Substitutions in a minibinder against a Streptococcus GCN5 N-acetyltransferase

The target was N-acetyltransferase GCN5 from Streptococcus pseudoporcinus.

Target sequence: MGHVTVFAEDADKTEGSFACMVVIRELDSSEVDRVAEIWLKMNKITHDYIDSSFWDKNLAEVRSQFLESEIYVAVDKQNICGFIGLTGEFVAGLFVETHYQSKGIGKQLLNTAKHYHTHLDLHVYSANQKAIKFYLSQGFEIDSVGVDASTNQKEYLLSW

Starting binder sequence: MVKFSKFSDEEIKEVKKLLVKYKEKIKNGDFDAKEFKKENPGLDRKLLILFFWFISQGYLFKKN

Modelled complex:
């Protein structure tokens, strides 16, 4: 399933003159709590149809998973303001904190993933047009369109 | 940092089936990763990781 919730990153993102000067690098294990905090806050906002206690109850497990995951962080001075998570060749998640959105950080994180991978995939349901528009603007192509038999939801496979 | 190999179609299908099975517990806040692991003791760690990424991306959840 393609998924990328890009909070405020979209296809008409801020012009380059407003691009934030961030450093993109690998997550350090000492920073996992900060990344988990971003994950927690952004998921509670995005998925308000899920009881918010789900995210709190499972935070310890997800923190543990982040230590085992391919994650690059965007850092403004000493402040982590976003990250991209990869699982195999899947873009598993792309998160940019609210105040840092629409400044090209999502694009920078994705470009780092492209630097380390020759192929990237994601699945995204058709209702998430904002994410679809963003990834198409970043050179992804619609590889297939289908209805997931398990969910009866229309989804796209986007590939780079 | 750990990189996983590519996921097979069968692995993705397995994760999607688990998401369907646990969908209501996830939605209602009754899902607990410790209990889930006990109920699925043979589940590969990389599939458990993919499971949580799919949830964070909104896979399977319809708005009422």
């Amino acid at each position: 399933m393609g998924h990328v919730t890009v909070f405020a990153e979209d296809a008409d993102k801020t012009e380059g003159s407003f691009a934030c000067m961030v450093v993109i690098r690998e997550l350090d294990s000492s920073e996992v709590d900060r990344v988990a905090e971003i994950w927690l806050k952004m998921n509670k906002i995005t998925h308000d149809y899920i009881d918010s206690s789900f995210w709190d109850k499972n935070l310890a497990e997800v923190r543990s998973q982040f230590l085992e995951s391919e994650i690059y962080v965007a850092v403004d001075k000493q402040n982590i303001c976003g990250f991209i998570g990869l699982t195999g060749e899947f873009v598993a998640g792309l998160f940019v904190e609210t105040h840092y959105q629409s400044k090209g950080i999502g694009k920078q994180l994705l470009n780092t993933a492209k630097h380390y991978h020759t192929h990237l995939d994601l699945h995204v349901y058709s209702a998430n047009q904002k994410a679809i528009k963003f990834y198409l603007s970043q050179g992804f192509e619609i590889d297939s369109v289908g209805v997931d038999a398990s969910t009866n939801q229309k989804e796209y496979l986007l590939s780079w | 940092m750990v990189k996983f190999s590519k996921f097979s179609d069968e692995e993705i299908k397995e994760v999607k089936k688990l998401l369907v099975k646990y969908k209501e517990k996830i939605k209602n806040g009754d899902f607990d990763a410790k209990e889930f692991k006990k109920e699925n003791p043979g589940l590969d760690r990389k599939l458990l990781i993919l499971f949580f990424w799919f949830i964070s991306q909104g896979y399977l959840f319809k708005k009422n």

All the structures and binding effects described here were predicted by computer, and none was measured at the bench.

Trial 1 made F7P in the binder's N-terminal loop and was predicted to be beneficial. Proline lay against target T87 and F90, as phenylalanine had. Nearby, binder V2 lost its backbone hydrogen bond to target E70, while binder F4 formed one with G88 and binder K6 gained a salt bridge to D121. Proline restricts the backbone, so it may have favored this new path for the loop. The variant became the working design.

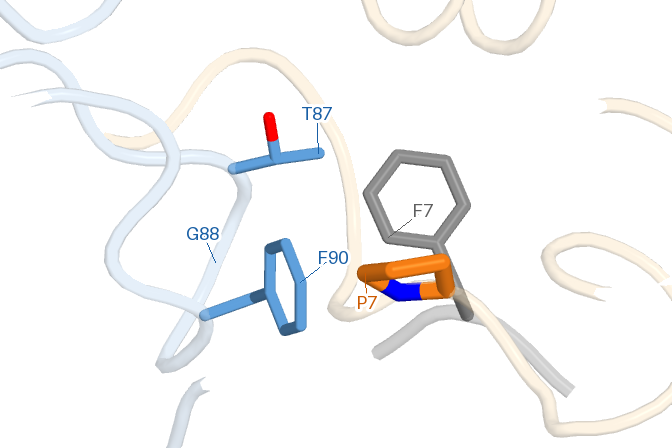
F7P beside target T87, G88 and F90, with the old side chain gray, the new one orange and target residues blue. The close-ups each come from a single predicted structure, whose polar contacts are dashed; the text follows the consensus of the predictions, so the two can differ.

Trial 2, F4Y/K16R/F61Y, was predicted to bind more tightly. Y4 kept the backbone bond to target G88 and added a hydrogen bond to E68. R16, in helix 1, retained the salt bridges to target D148 and E155 and also hydrogen-bonded to H123, as suits arginine's broad charged tip. Y61 stayed on target Y49 but exchanged I50 for H3. The added hydrogen bonds plausibly helped, though no single substitution can be credited. All three were carried into the working design.

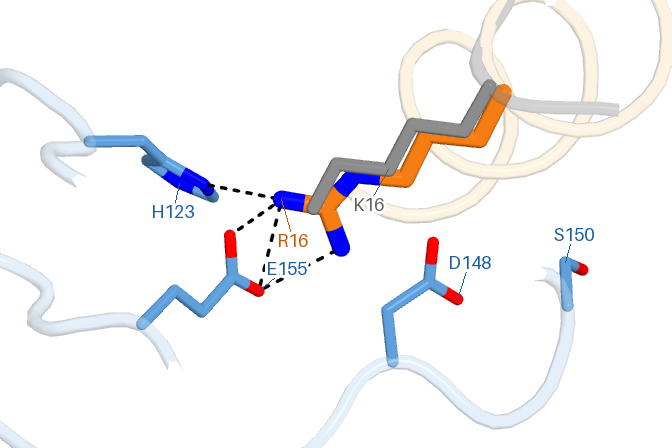
K16R with target H123, D148, S150 and E155.

In trial 3, R45Q/I49H/F54W in helix 3 was predicted to be strongly deleterious. Binder R45 had formed salt bridges with target E61 and E68 and a hydrogen bond with S64, whereas glutamine held no lasting contact. H49 added a hydrogen bond to target Q65, and W54 left target F90 for M1 and H3. Removing a positive charge from between the glutamates is a likely cost, although the three changes were not separated.

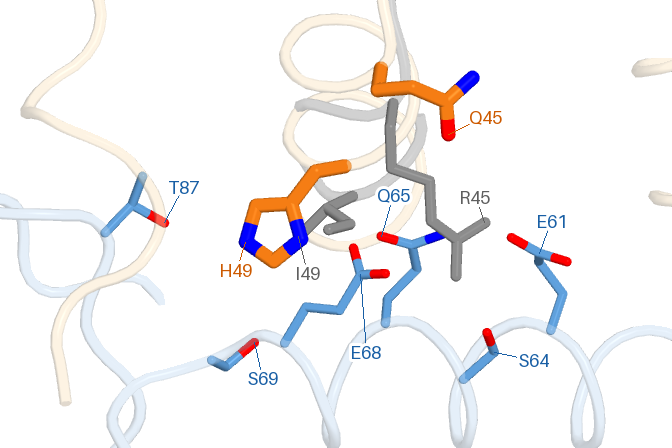
I49H and R45Q with target E61, S64, Q65, E68 and S69.

G58Y, in trial 4, was predicted to bind much more weakly. This glycine, in the loop after helix 3, had only grazed target H47, Y49 and Y125. Tyrosine rested on target T151, while binder Y61 lost target Y49 and binder F52 lost target F54. The loop may need glycine's small size or backbone freedom.

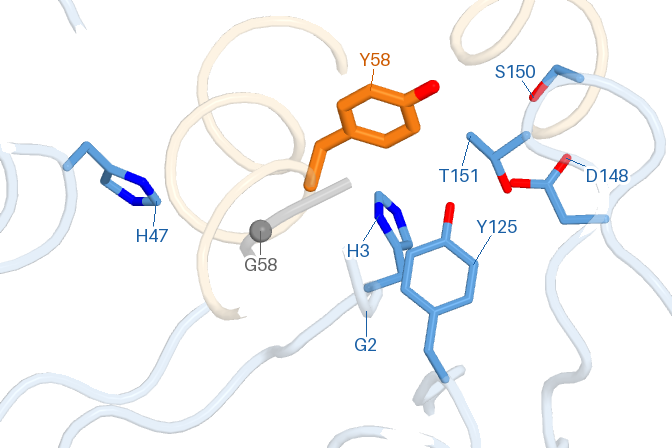
G58Y with target H47, Y125, D148, S150 and T151.

Trial 5 combined P7F/W53F/Y61F and was predicted to be very harmful. Binder W53 had sat among target F66, F83, G85, A92 and G93; in a shifted binding pose, F53 met F90, A92 and H123. The restored F7 touched target F90 without T87, and F61 returned to Y49 and I50. The hydrogen bonds from binder Y4 to the target disappeared, as did that from R16 to H123. Since two earlier changes were also reversed, the loss cannot be assigned to position 53.

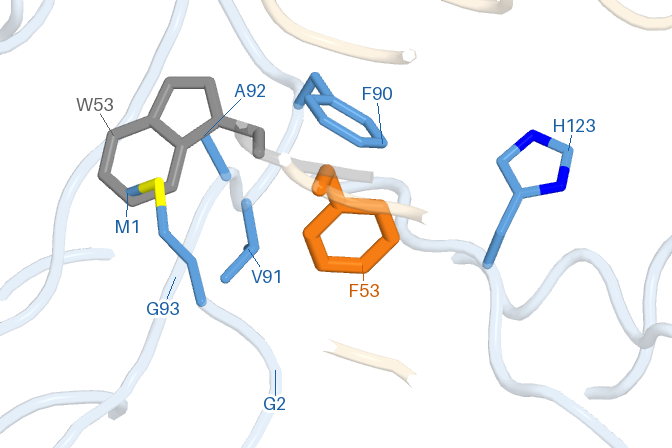
W53F with target F90, V91, A92, G93 and H123.

V2N was predicted to be neutral in trial 6. Valine had only brushed target E68 and S69, and asparagine hydrogen-bonded to the backbone of G88. A bond so near a chain end may gain little over one to water. The working design was unchanged.

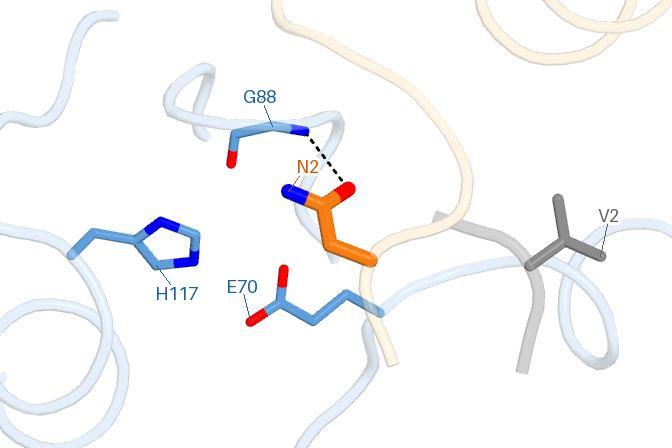
V2N with target E70, G88 and H117, the old binder overlaid on the new pose.

For trial 7, I26W in helix 1, the prediction was much weaker binding. Isoleucine had nestled against target I50 and F54. Tryptophan kept F54, reached W39 and hydrogen-bonded to N43, but the binder shifted, losing the backbone bonds from its K27 to target D51 and from its G29 to target K57. The site seems sensitive to side-chain shape, with the large ring displacing the neighboring backbone.

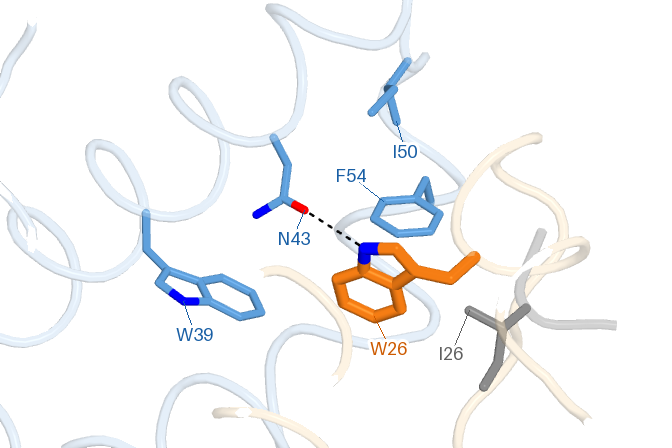
I26W with target W39, N43, I50 and F54.

Trial 8, I26L/R45K/L60S, was predicted to be highly deleterious despite two conservative substitutions. L26 retained target F54 but lost I50. K45 kept the salt bridge to target E68 but gave up E61 and S64, suggesting that charge alone does not replace arginine's ability to bridge several partners. S60, like the leucine before it, made only slight contact. Any of the three could have contributed.

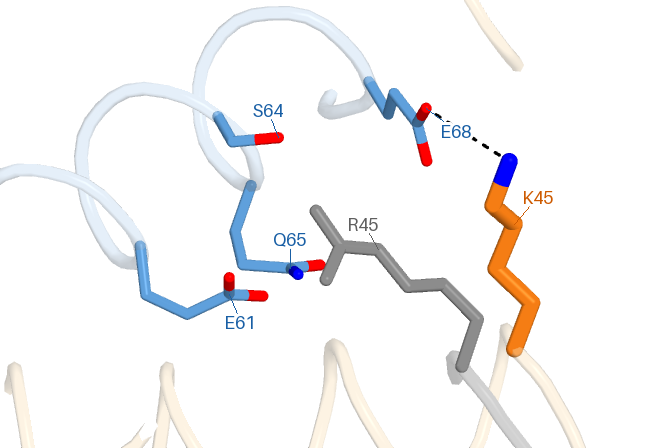
R45K with target E61, S64, Q65 and E68.

With I12V/V20P/L60K, in trial 9, binding was predicted to be much weaker. V12 lost isoleucine's faint contact with target H123, and P20 mostly withdrew from S150, where valine had rested. K60 settled against target Y49, which binder Y61 no longer touched. Proline lacks the amide hydrogen needed within a helix, so distortion of helix 1 is a reasonable but untested explanation.

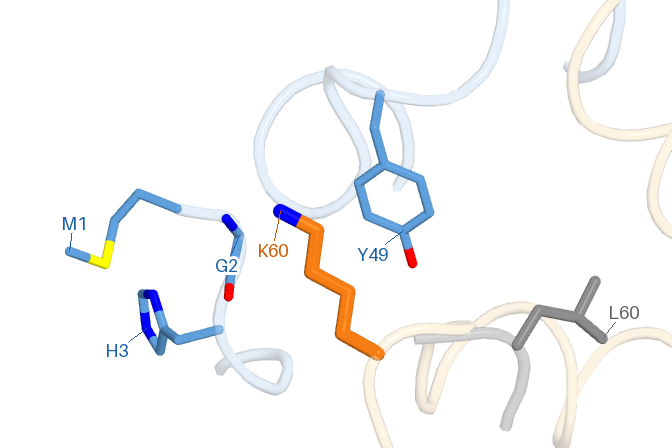
L60K with target M1, G2, H3 and Y49, the old binder overlaid on the new pose.

Trial 10 placed A33S in helix 2 and was predicted to be harmless. Serine preserved alanine's backbone bond to target N58 and its contact with E61, and added another hydrogen bond to N58. Either small residue apparently fits. With no clear gain, the working design kept alanine.

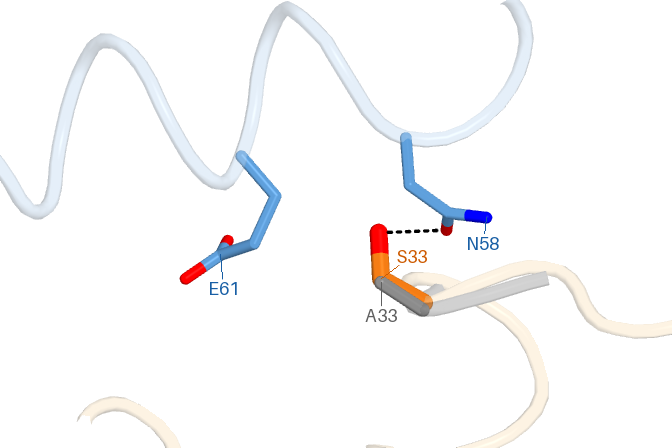
A33S with target N58 and E61.

G29L, in trial 11, was predicted to be very harmful. Leucine lay across target D51, S53 and F54, but glycine's backbone bond to K57 was gone, along with those from binder K27 to D51 and binder F31 to N58. This loop between helices 1 and 2 held the target largely through its main chain, and glycine probably permits the necessary close approach.

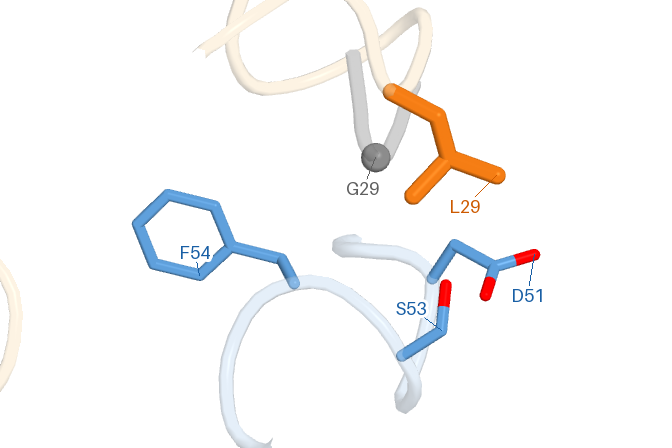
G29L with target D51, S53 and F54.

In trial 12, M1L left predicted binding about the same and was not kept. Methionine had leaned on target E70, while leucine merely skimmed S69, suggesting that the binder's first residue contributes little.

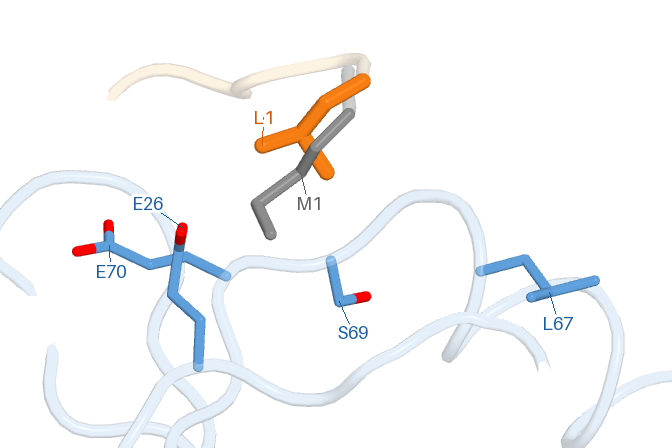
M1L with target E26, L67, S69 and E70.

Trial 13 made K46L in helix 3 and was predicted to bind far more weakly. Lysine had scarcely reached target T87. Leucine sat firmly against it, while binder P7 lost T87 and binder R45 lost its hydrogen bond to target S64. Leucine may have competed with P7 for space, but these modest changes do not readily explain so large a drop.

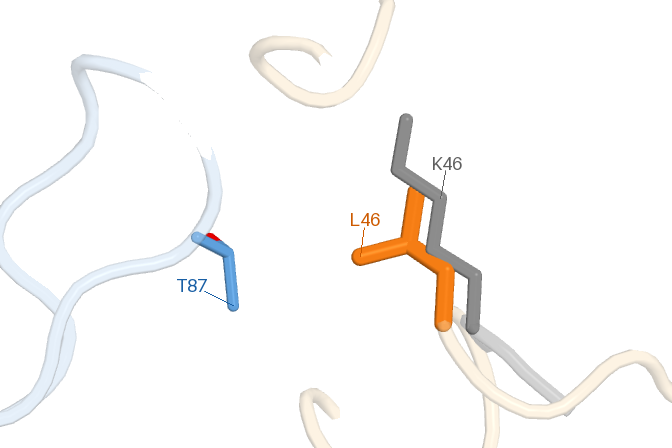
K46L with target T87.

R16Y/G58V/L60F, in trial 14, was predicted to be strongly deleterious. Y16 still touched target D148 and hydrogen-bonded to E155, but the salt bridges and the bond to H123 were lost. V58 and F60 replaced glancing contacts with backbone bonds to target Y49. Losing the charge at 16 and, as in trial 4, the glycine at 58 are both plausible causes.

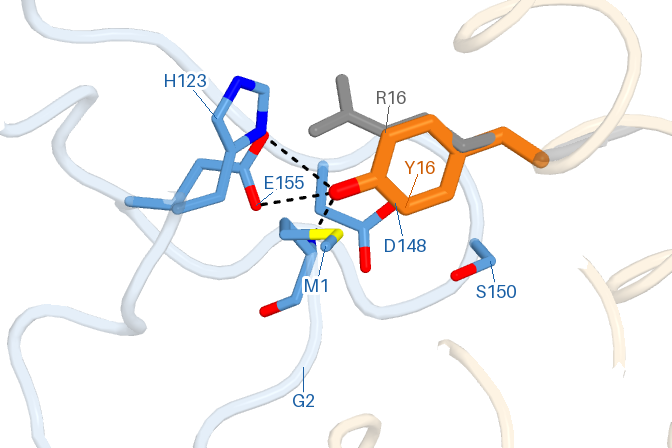
R16Y with target H123, D148, S150 and E155.

Trial 15, W53F/F54Q/S56M, was predicted to bind more weakly. F53 kept target G85 and A92 and reached I71, but lost F66, F83 and G93. Q54 gave up the contact with target F90. M56 kept the backbone bond to target H47 and lay against W39, but lacked serine's hydrogen bonds to W39 and N43. The changes at 54 and 56 could matter as much as the smaller ring at 53, or more.

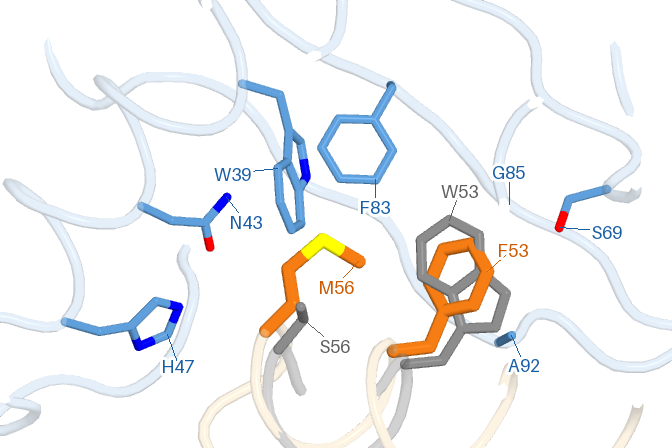
W53F and S56M with target W39, N43, H47, F83, G85 and A92.

In trial 16, M1Q/K3R/W53V was predicted to be neutral. Q1 lost methionine's contact with target E70, and R3 was as marginal as lysine had been. V53 retained only target A92 from tryptophan's broad footprint. The contacts do not explain this tolerance, but it suggests that tryptophan was dispensable, at least in this combination, and cautions against blaming its loss in trials 5 and 15. The working design stayed as it was.

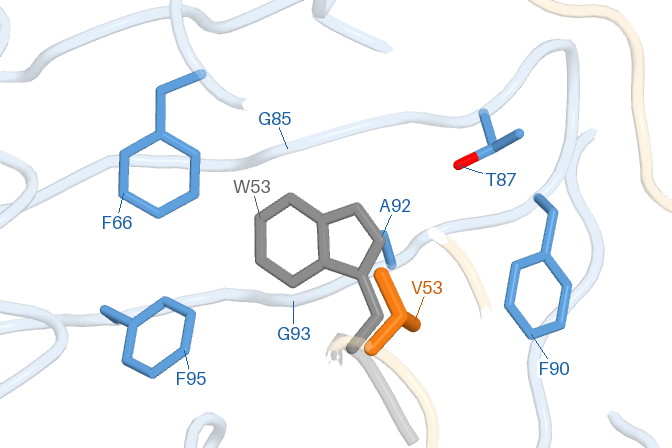
W53V with target F66, G85, T87, F90, A92, G93 and F95.

The best design overall was that of trial 2, carrying F4Y/F7P/K16R/F61Y. It was predicted to bind more tightly than the starting binder, with a confidently modelled interface.

Final binder sequence: MVKYSKPSDEEIKEVRKLLVKYKEKIKNGDFDAKEFKKENPGLDRKLLILFFWFISQGYLYKKN

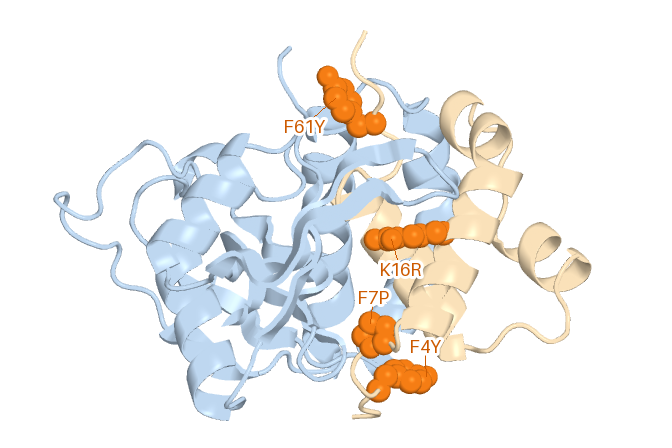
The final complex, with the target pale blue, the binder pale orange and side chains that differ from the start shown as orange spheres.

For this target, the predictions favor arginines facing two acidic patches: binder R16 at target D148, E155 and H123, and binder R45 at target E61, E68 and S64. They favor proline at binder 7 beside target T87 and F90, isoleucine at 26 against target I50 and F54, and glycines at 29 and 58. The loop from binder 27 to 31 should keep its backbone bonds to target D51, K57 and N58. Tyrosines at 4 and 61, phenylalanine at 54, serine at 56 and the arginines were all judged only in combinations, so their individual value is less certain. Binder F52 and I55 supplied hydrophobic contact around target F54 but were never varied.

Binder positions 1 to 3 and 33 tolerated the changes tried, and 53 accepted valine in one combination. The predictions argue against bulk at 26, 29 or 58, leucine at 46 and, more tentatively, proline within helix 1. New side-chain contacts repeatedly failed to pay off when existing backbone bonds or salt bridges were lost.